Biochemist: Which surface of the target, a RICIN domain-containing protein from Streptomyces, does this 74-residue minibinder cover?

Target: MKKRQASLTVRTRIAALALGLGTLVTGLFPGSASASGASASQAGVAAAGTEFVSLGTLRCLDSNGRGDVYTLRCNYGDYQRWEGTASFNSPGLIRNVATGLCLQRPTTDRGPIIADRCRPNYGPQMWKLRTTGSPEAEIYSGSACLDSNAAGSVYALGCNGGNYQKWYRVYRPA

Starting binder: MSDDSKITFTEVIDLLTKLNNSIEGKENPKKIKKGIKSLMKIVKRNPKFSSSMLKYLKRLLAKVEDEEDEDDER

Structural biologist: A patch of strands and loops. Binder helix 1 lies across target Val53, Leu58, Tyr168 and Val170, with salt bridges to Arg59, Arg73 and Arg172, while helix 3 also meets Leu58 and Tyr168. All structures and outcomes here are computed predictions, unverified by measurement.

Biochemist: The starting binder is our first reference. In round one, does K18L+N21E+N28M favour binding or disfavour it?

Structural biologist: It is predicted to disfavour it strongly. Binder Lys18 rests on target Tyr76, binder Asn21 hydrogen-bonds to target Arg73 and Cys74, and binder Asn28 has no steady partner. The variant cannot be placed reliably, so the cause is unclear.

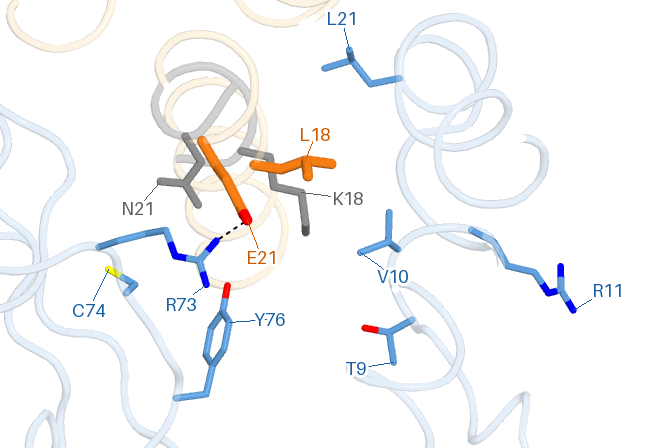
N21E and K18L near target Arg73, Cys74 and Tyr76, with old side chains gray, new ones orange and target residues blue. Only one of the repeated predictions is pictured each time, with dashes for its possible hydrogen bonds; the text follows the consensus of the predictions, so the two can differ.

Biochemist: Does I13V+K18L+G25D help or hurt?

Structural biologist: It helps, by prediction, and becomes the reference. In helix 1, Val13 keeps isoleucine's contacts with target Val53, Tyr168 and Val170, while Leu18 gives up target Tyr76. Binder Asp25 forms a salt bridge with target Arg73, which glycine only grazes. That charge pairing plausibly contributes, but the pose shifts too, moving binder Thr17 onto target Leu58.

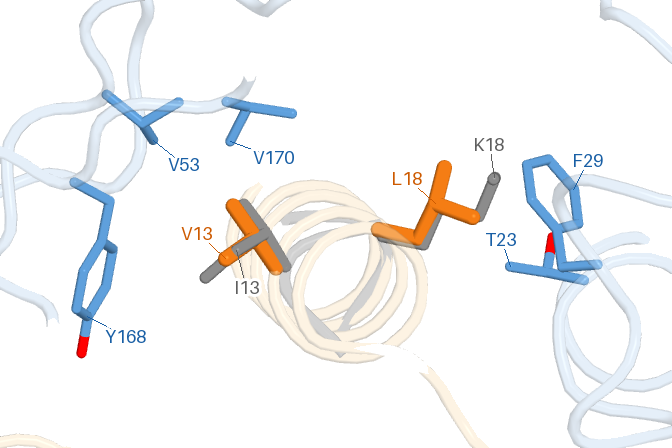
I13V and K18L, with the old binder overlaid on the new pose, near target Val53, Tyr168 and Val170.

Biochemist: Does the I7L+N21E+E27Q variant bind more tightly than the reference?

Structural biologist: Yes, as modelled, and it is carried forward. Binder Leu7 brushes target Leu17, and binder Glu21 stays against target Arg73 without asparagine's hydrogen bond. Binder position 27, previously unengaged, now meets target Val25 and hydrogen-bonds to the Thr26 backbone. The pose shifts, bringing binder Leu15 onto Ala18 and Leu21 of the target's helix, which probably buries more hydrophobic surface.

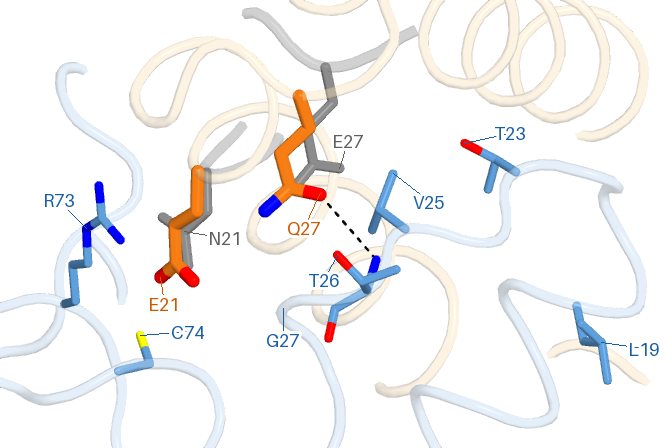
E27Q and N21E with target Val25, Thr26 and Arg73.

Biochemist: How does E21L+K34F+Y56R fare?

Structural biologist: It is predicted to fare worse. Binder Leu21 still contacts target Arg73, and binder Arg56 keeps target Leu58 while adding hydrogen bonds to the Leu55 and Gly56 backbone. However, binder position 34 leaves target Gly22, and binder Glu11 and Leu15 lose contacts with the target's helix, which may outweigh those gains.

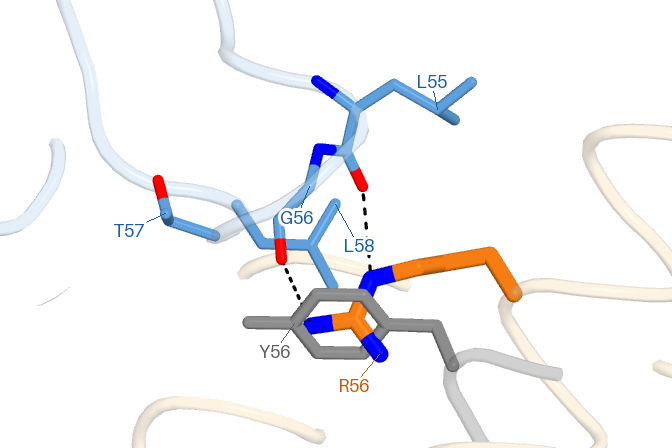
Y56R beside target Leu55, Gly56 and Leu58.

Biochemist: Is E21W+D25W+K34T better, worse or a tie?

Structural biologist: Far worse in the prediction, with no dependable pose. In the reference, binder Glu21 and Asp25 meet target Arg73, and binder Lys34 meets target Gly22. Replacing two acids with bulky tryptophans removes a salt bridge and may crowd that arginine.

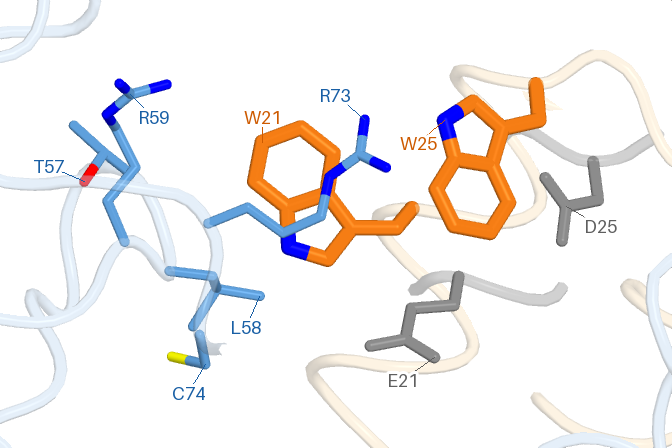
E21W and D25W near target Arg59 and Arg73.

Biochemist: Does V13G+L15Y+L18I favour binding or disfavour it?

Structural biologist: It heavily disfavours predicted binding, leaving the placement uncertain. All three original residues make hydrophobic contacts: binder Val13 around target Val53, binder Leu15 on the target's helix, and binder Leu18 on target Ile14 and Leu28. Glycine could leave a cavity and weaken helix 1, though its effect is not isolated.

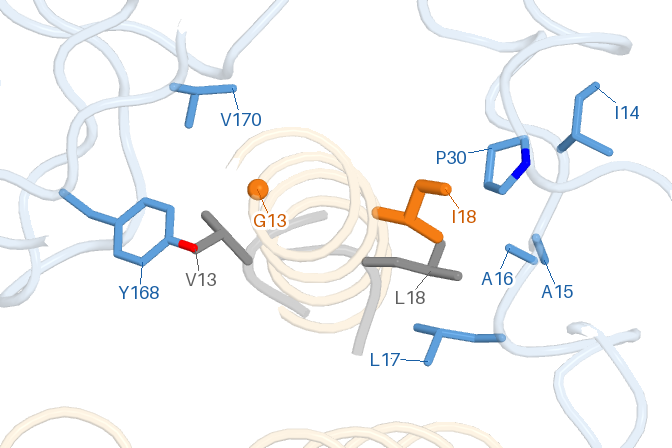
L18I and V13G with target Ile14, Tyr168 and Val170.

Biochemist: Does L18W+G35I+S38Y help or hurt?

Structural biologist: It is expected to hurt. Binder position 18 loses target Ile14 and Leu28. In helix 2, Ser38 sits against target Leu21 and Gly35 skims it, but neither replacement keeps a steady contact. Larger side chains seem to fit this region poorly.

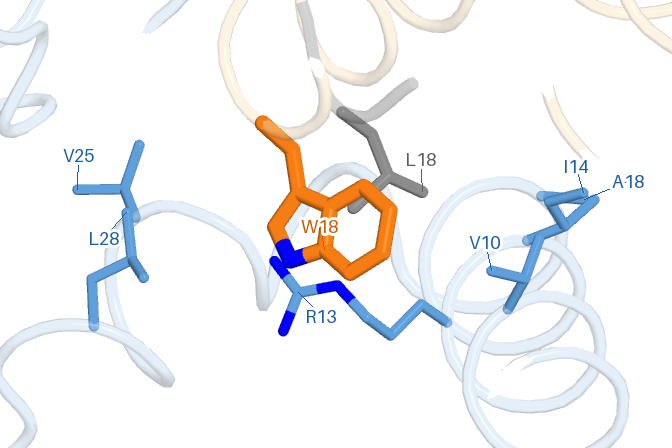
L18W near target Ile14, Val25 and Leu28.

Biochemist: Does L15I+E24Q+K34R bind more tightly than the reference?

Structural biologist: No, less tightly, as computed. Binder Glu24 pairs with target Arg59 and Arg73, whereas neutral glutamine offers only a hydrogen bond to Arg73. In a shifted pose, binder position 15 trades target Leu17, Ala18 and Leu21 for Ala15 and Leu19, and binder Arg34 misses target Gly22. Both charge and shape may matter.

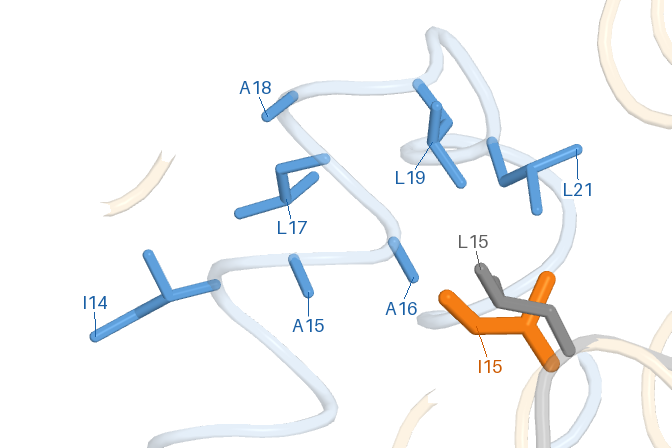
L15I among target Ala15, Leu17, Ala18, Leu19 and Leu21.

Biochemist: How does D14N+E21T+K34R compare?

Structural biologist: It fares much worse in the model, with no trustworthy pose. Binder Asp14 touches target Ile14 and pairs with Arg172, despite the like charge of target Glu51 nearby. Asparagine cannot keep that salt bridge, but the binder residues facing target Arg73 and Gly22 change too, so blame is uncertain.

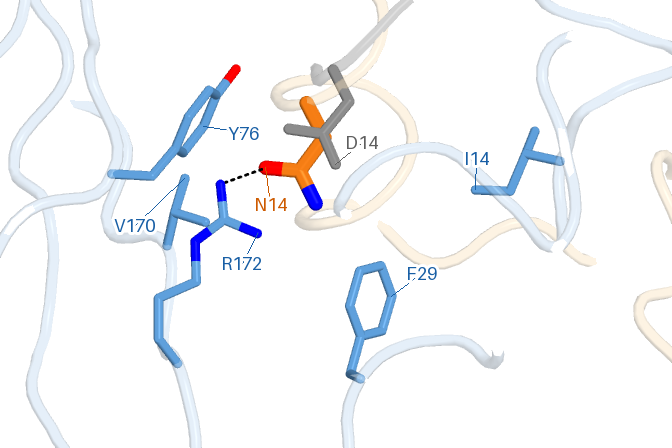
D14N near target Ile14 and Arg172.

Biochemist: Better, worse or a tie for M1L+N20A+L39P?

Structural biologist: Far worse, by prediction. Binder position 1 stays unengaged. Binder Ala20 retains target Leu58 but lacks asparagine's hydrogen bond to the target Thr57 backbone. Binder Pro39 loses leucine's faint touch on target Leu21 and, lacking a backbone NH, may distort helix 2. The pose also moves, shedding contacts with the target's helix.

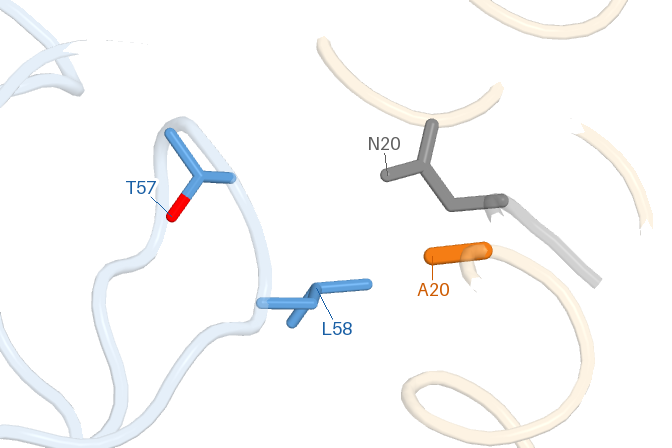
N20A beside target Thr57 and Leu58.

Biochemist: Is binding favoured or disfavoured by D14W+E21Y+M53L?

Structural biologist: Strongly disfavoured, as modelled. The pose shifts, and binder Trp14 lies on target Tyr76, giving up the Arg172 salt bridge. Binder Leu53 scarcely reaches target Tyr168, where methionine rests. Binder Tyr21 adds hydrogen bonds to the backbone of target Leu58 and Cys74, apparently too little compensation.

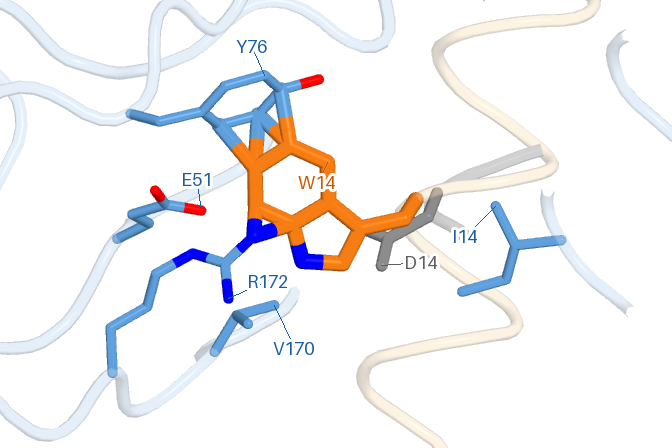
D14W with target Glu51, Tyr76 and Arg172.

Biochemist: Does L16M+K34F+I42K help or hurt?

Structural biologist: Neither, the prediction suggests, so the reference stays. Binder Met16 and Lys42 firm up glancing contacts with target Leu58 and Leu21 respectively, and binder Phe34 meets target Gly22 as lysine does. Binder Lys31 loses its hydrogen bond to target Thr23, perhaps offsetting the gains.

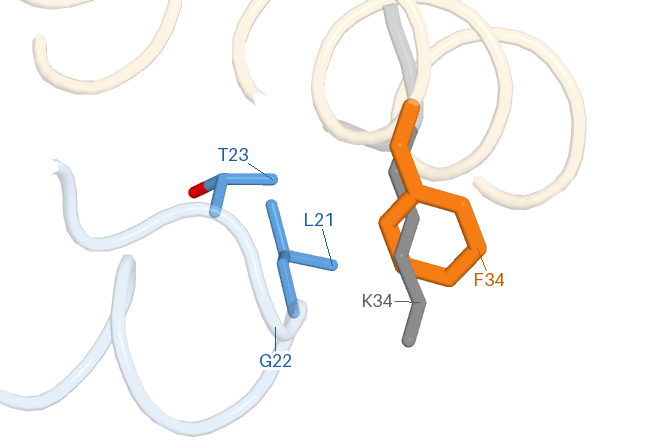
K34F beside target Leu21, Gly22 and Thr23.

Biochemist: Does K31L+Y56K+L60M bind more tightly?

Structural biologist: Yes, it is predicted to, and it becomes the reference. Binder position 31 loses target Leu24 but keeps its backbone hydrogen bond to Thr23. Binder Lys56 lies against target Leu58, like tyrosine, and adds a hydrogen bond to the target Gly56 backbone. Binder Met60 just reaches Leu58, and binder Ser50 gains a hydrogen bond to target Glu136. Arginine at 56 makes similar contacts in a losing round, so lysine cannot take sole credit.

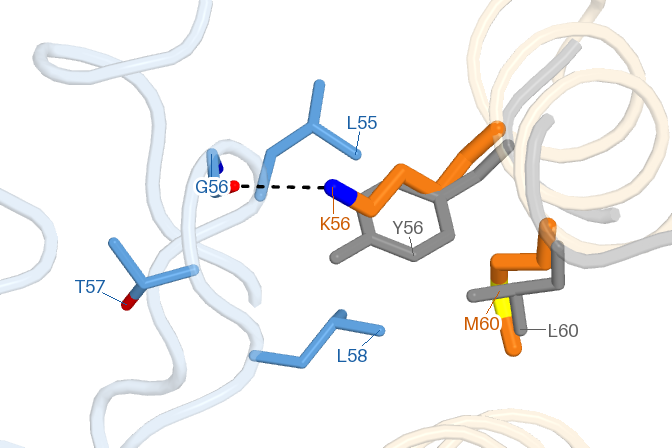
Y56K and L60M near target Gly56 and Leu58.

Biochemist: How does F9A+Q27I+I32T fare?

Structural biologist: Worse, as computed. Binder Ala9 keeps target Pro135 but loses phenylalanine's aromatic contact with Tyr168. As the pose shifts, binder position 27 leaves target Val25 and Thr26 for Arg11, and binder position 32 grazes target Ile14 instead of Thr23 and Val25. Losing the ring and glutamine's hydrogen bond could both contribute.

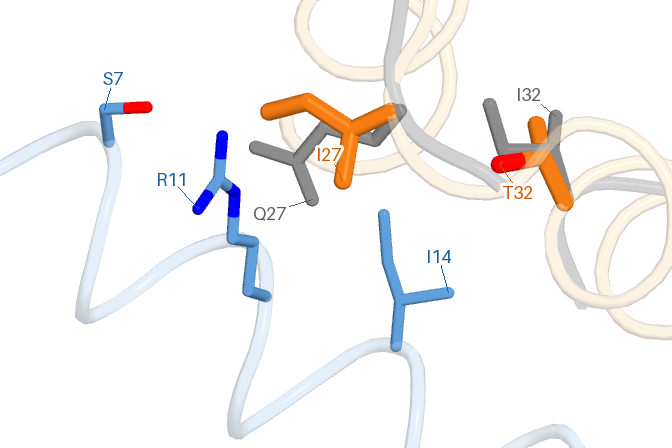
Q27I and I32T, with the old binder overlaid on the new pose, near target Arg11 and Ile14.

Biochemist: Would you call M1P+V13L+M53K better, worse or a tie?

Structural biologist: Far worse in the prediction, without a reliable placement. Binder Met1 has no steady partner, but binder Val13 and Met53 both touch target Tyr168. Leucine may fit less well than the beta-branched valine or isoleucine, and lysine brings charge to a hydrophobic contact. This round cannot separate those explanations.

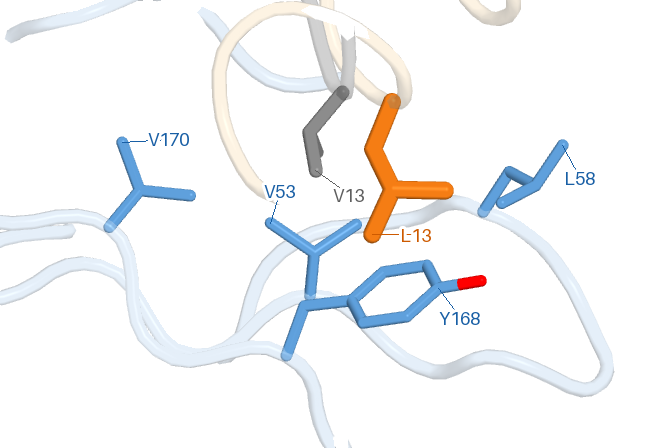
V13L, with the variant overlaid on the earlier pose, near target Val53, Tyr168 and Val170.

Biochemist: Which design is best overall?

Structural biologist: The one carrying I7L+I13V+K18L+N21E+G25D+E27Q+K31L+Y56K+L60M. It is predicted to be far better than the start, with a confidently modelled interface.

Final binder: MSDDSKLTFTEVVDLLTLLNESIEDKQNPKLIKKGIKSLMKIVKRNPKFSSSMLKKLKRMLAKVEDEEDEDDER

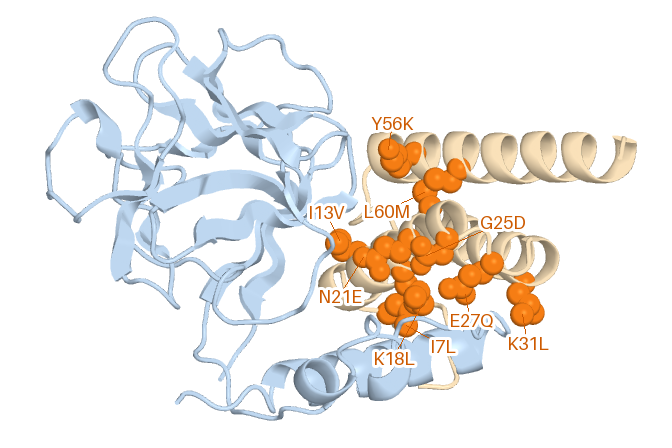
The final complex, with the target pale blue, the binder pale orange and side chains that differ from the start as orange spheres.

Biochemist: So what does this target want from a binder?

Structural biologist: Substitutions come in groups, so individual preferences are inferences. The predictions favour hydrophobic contact on two surfaces: binder Phe9, Val13 and Met53 around target Tyr168, and binder Leu15 and Leu18 against the target's helix. They favour acids facing arginines, with binder Asp14 at target Arg172, Glu24 at Arg59 and Arg73, and Asp25 at Arg73. Binder Asn20, Gln27 and Lys56 supply hydrogen bonds to target loops. The predictions disfavour variants that neutralise those acids, reshape the fitted hydrophobic residues, add bulk at binder positions 18, 35 and 38, or introduce glycine or proline into the helices.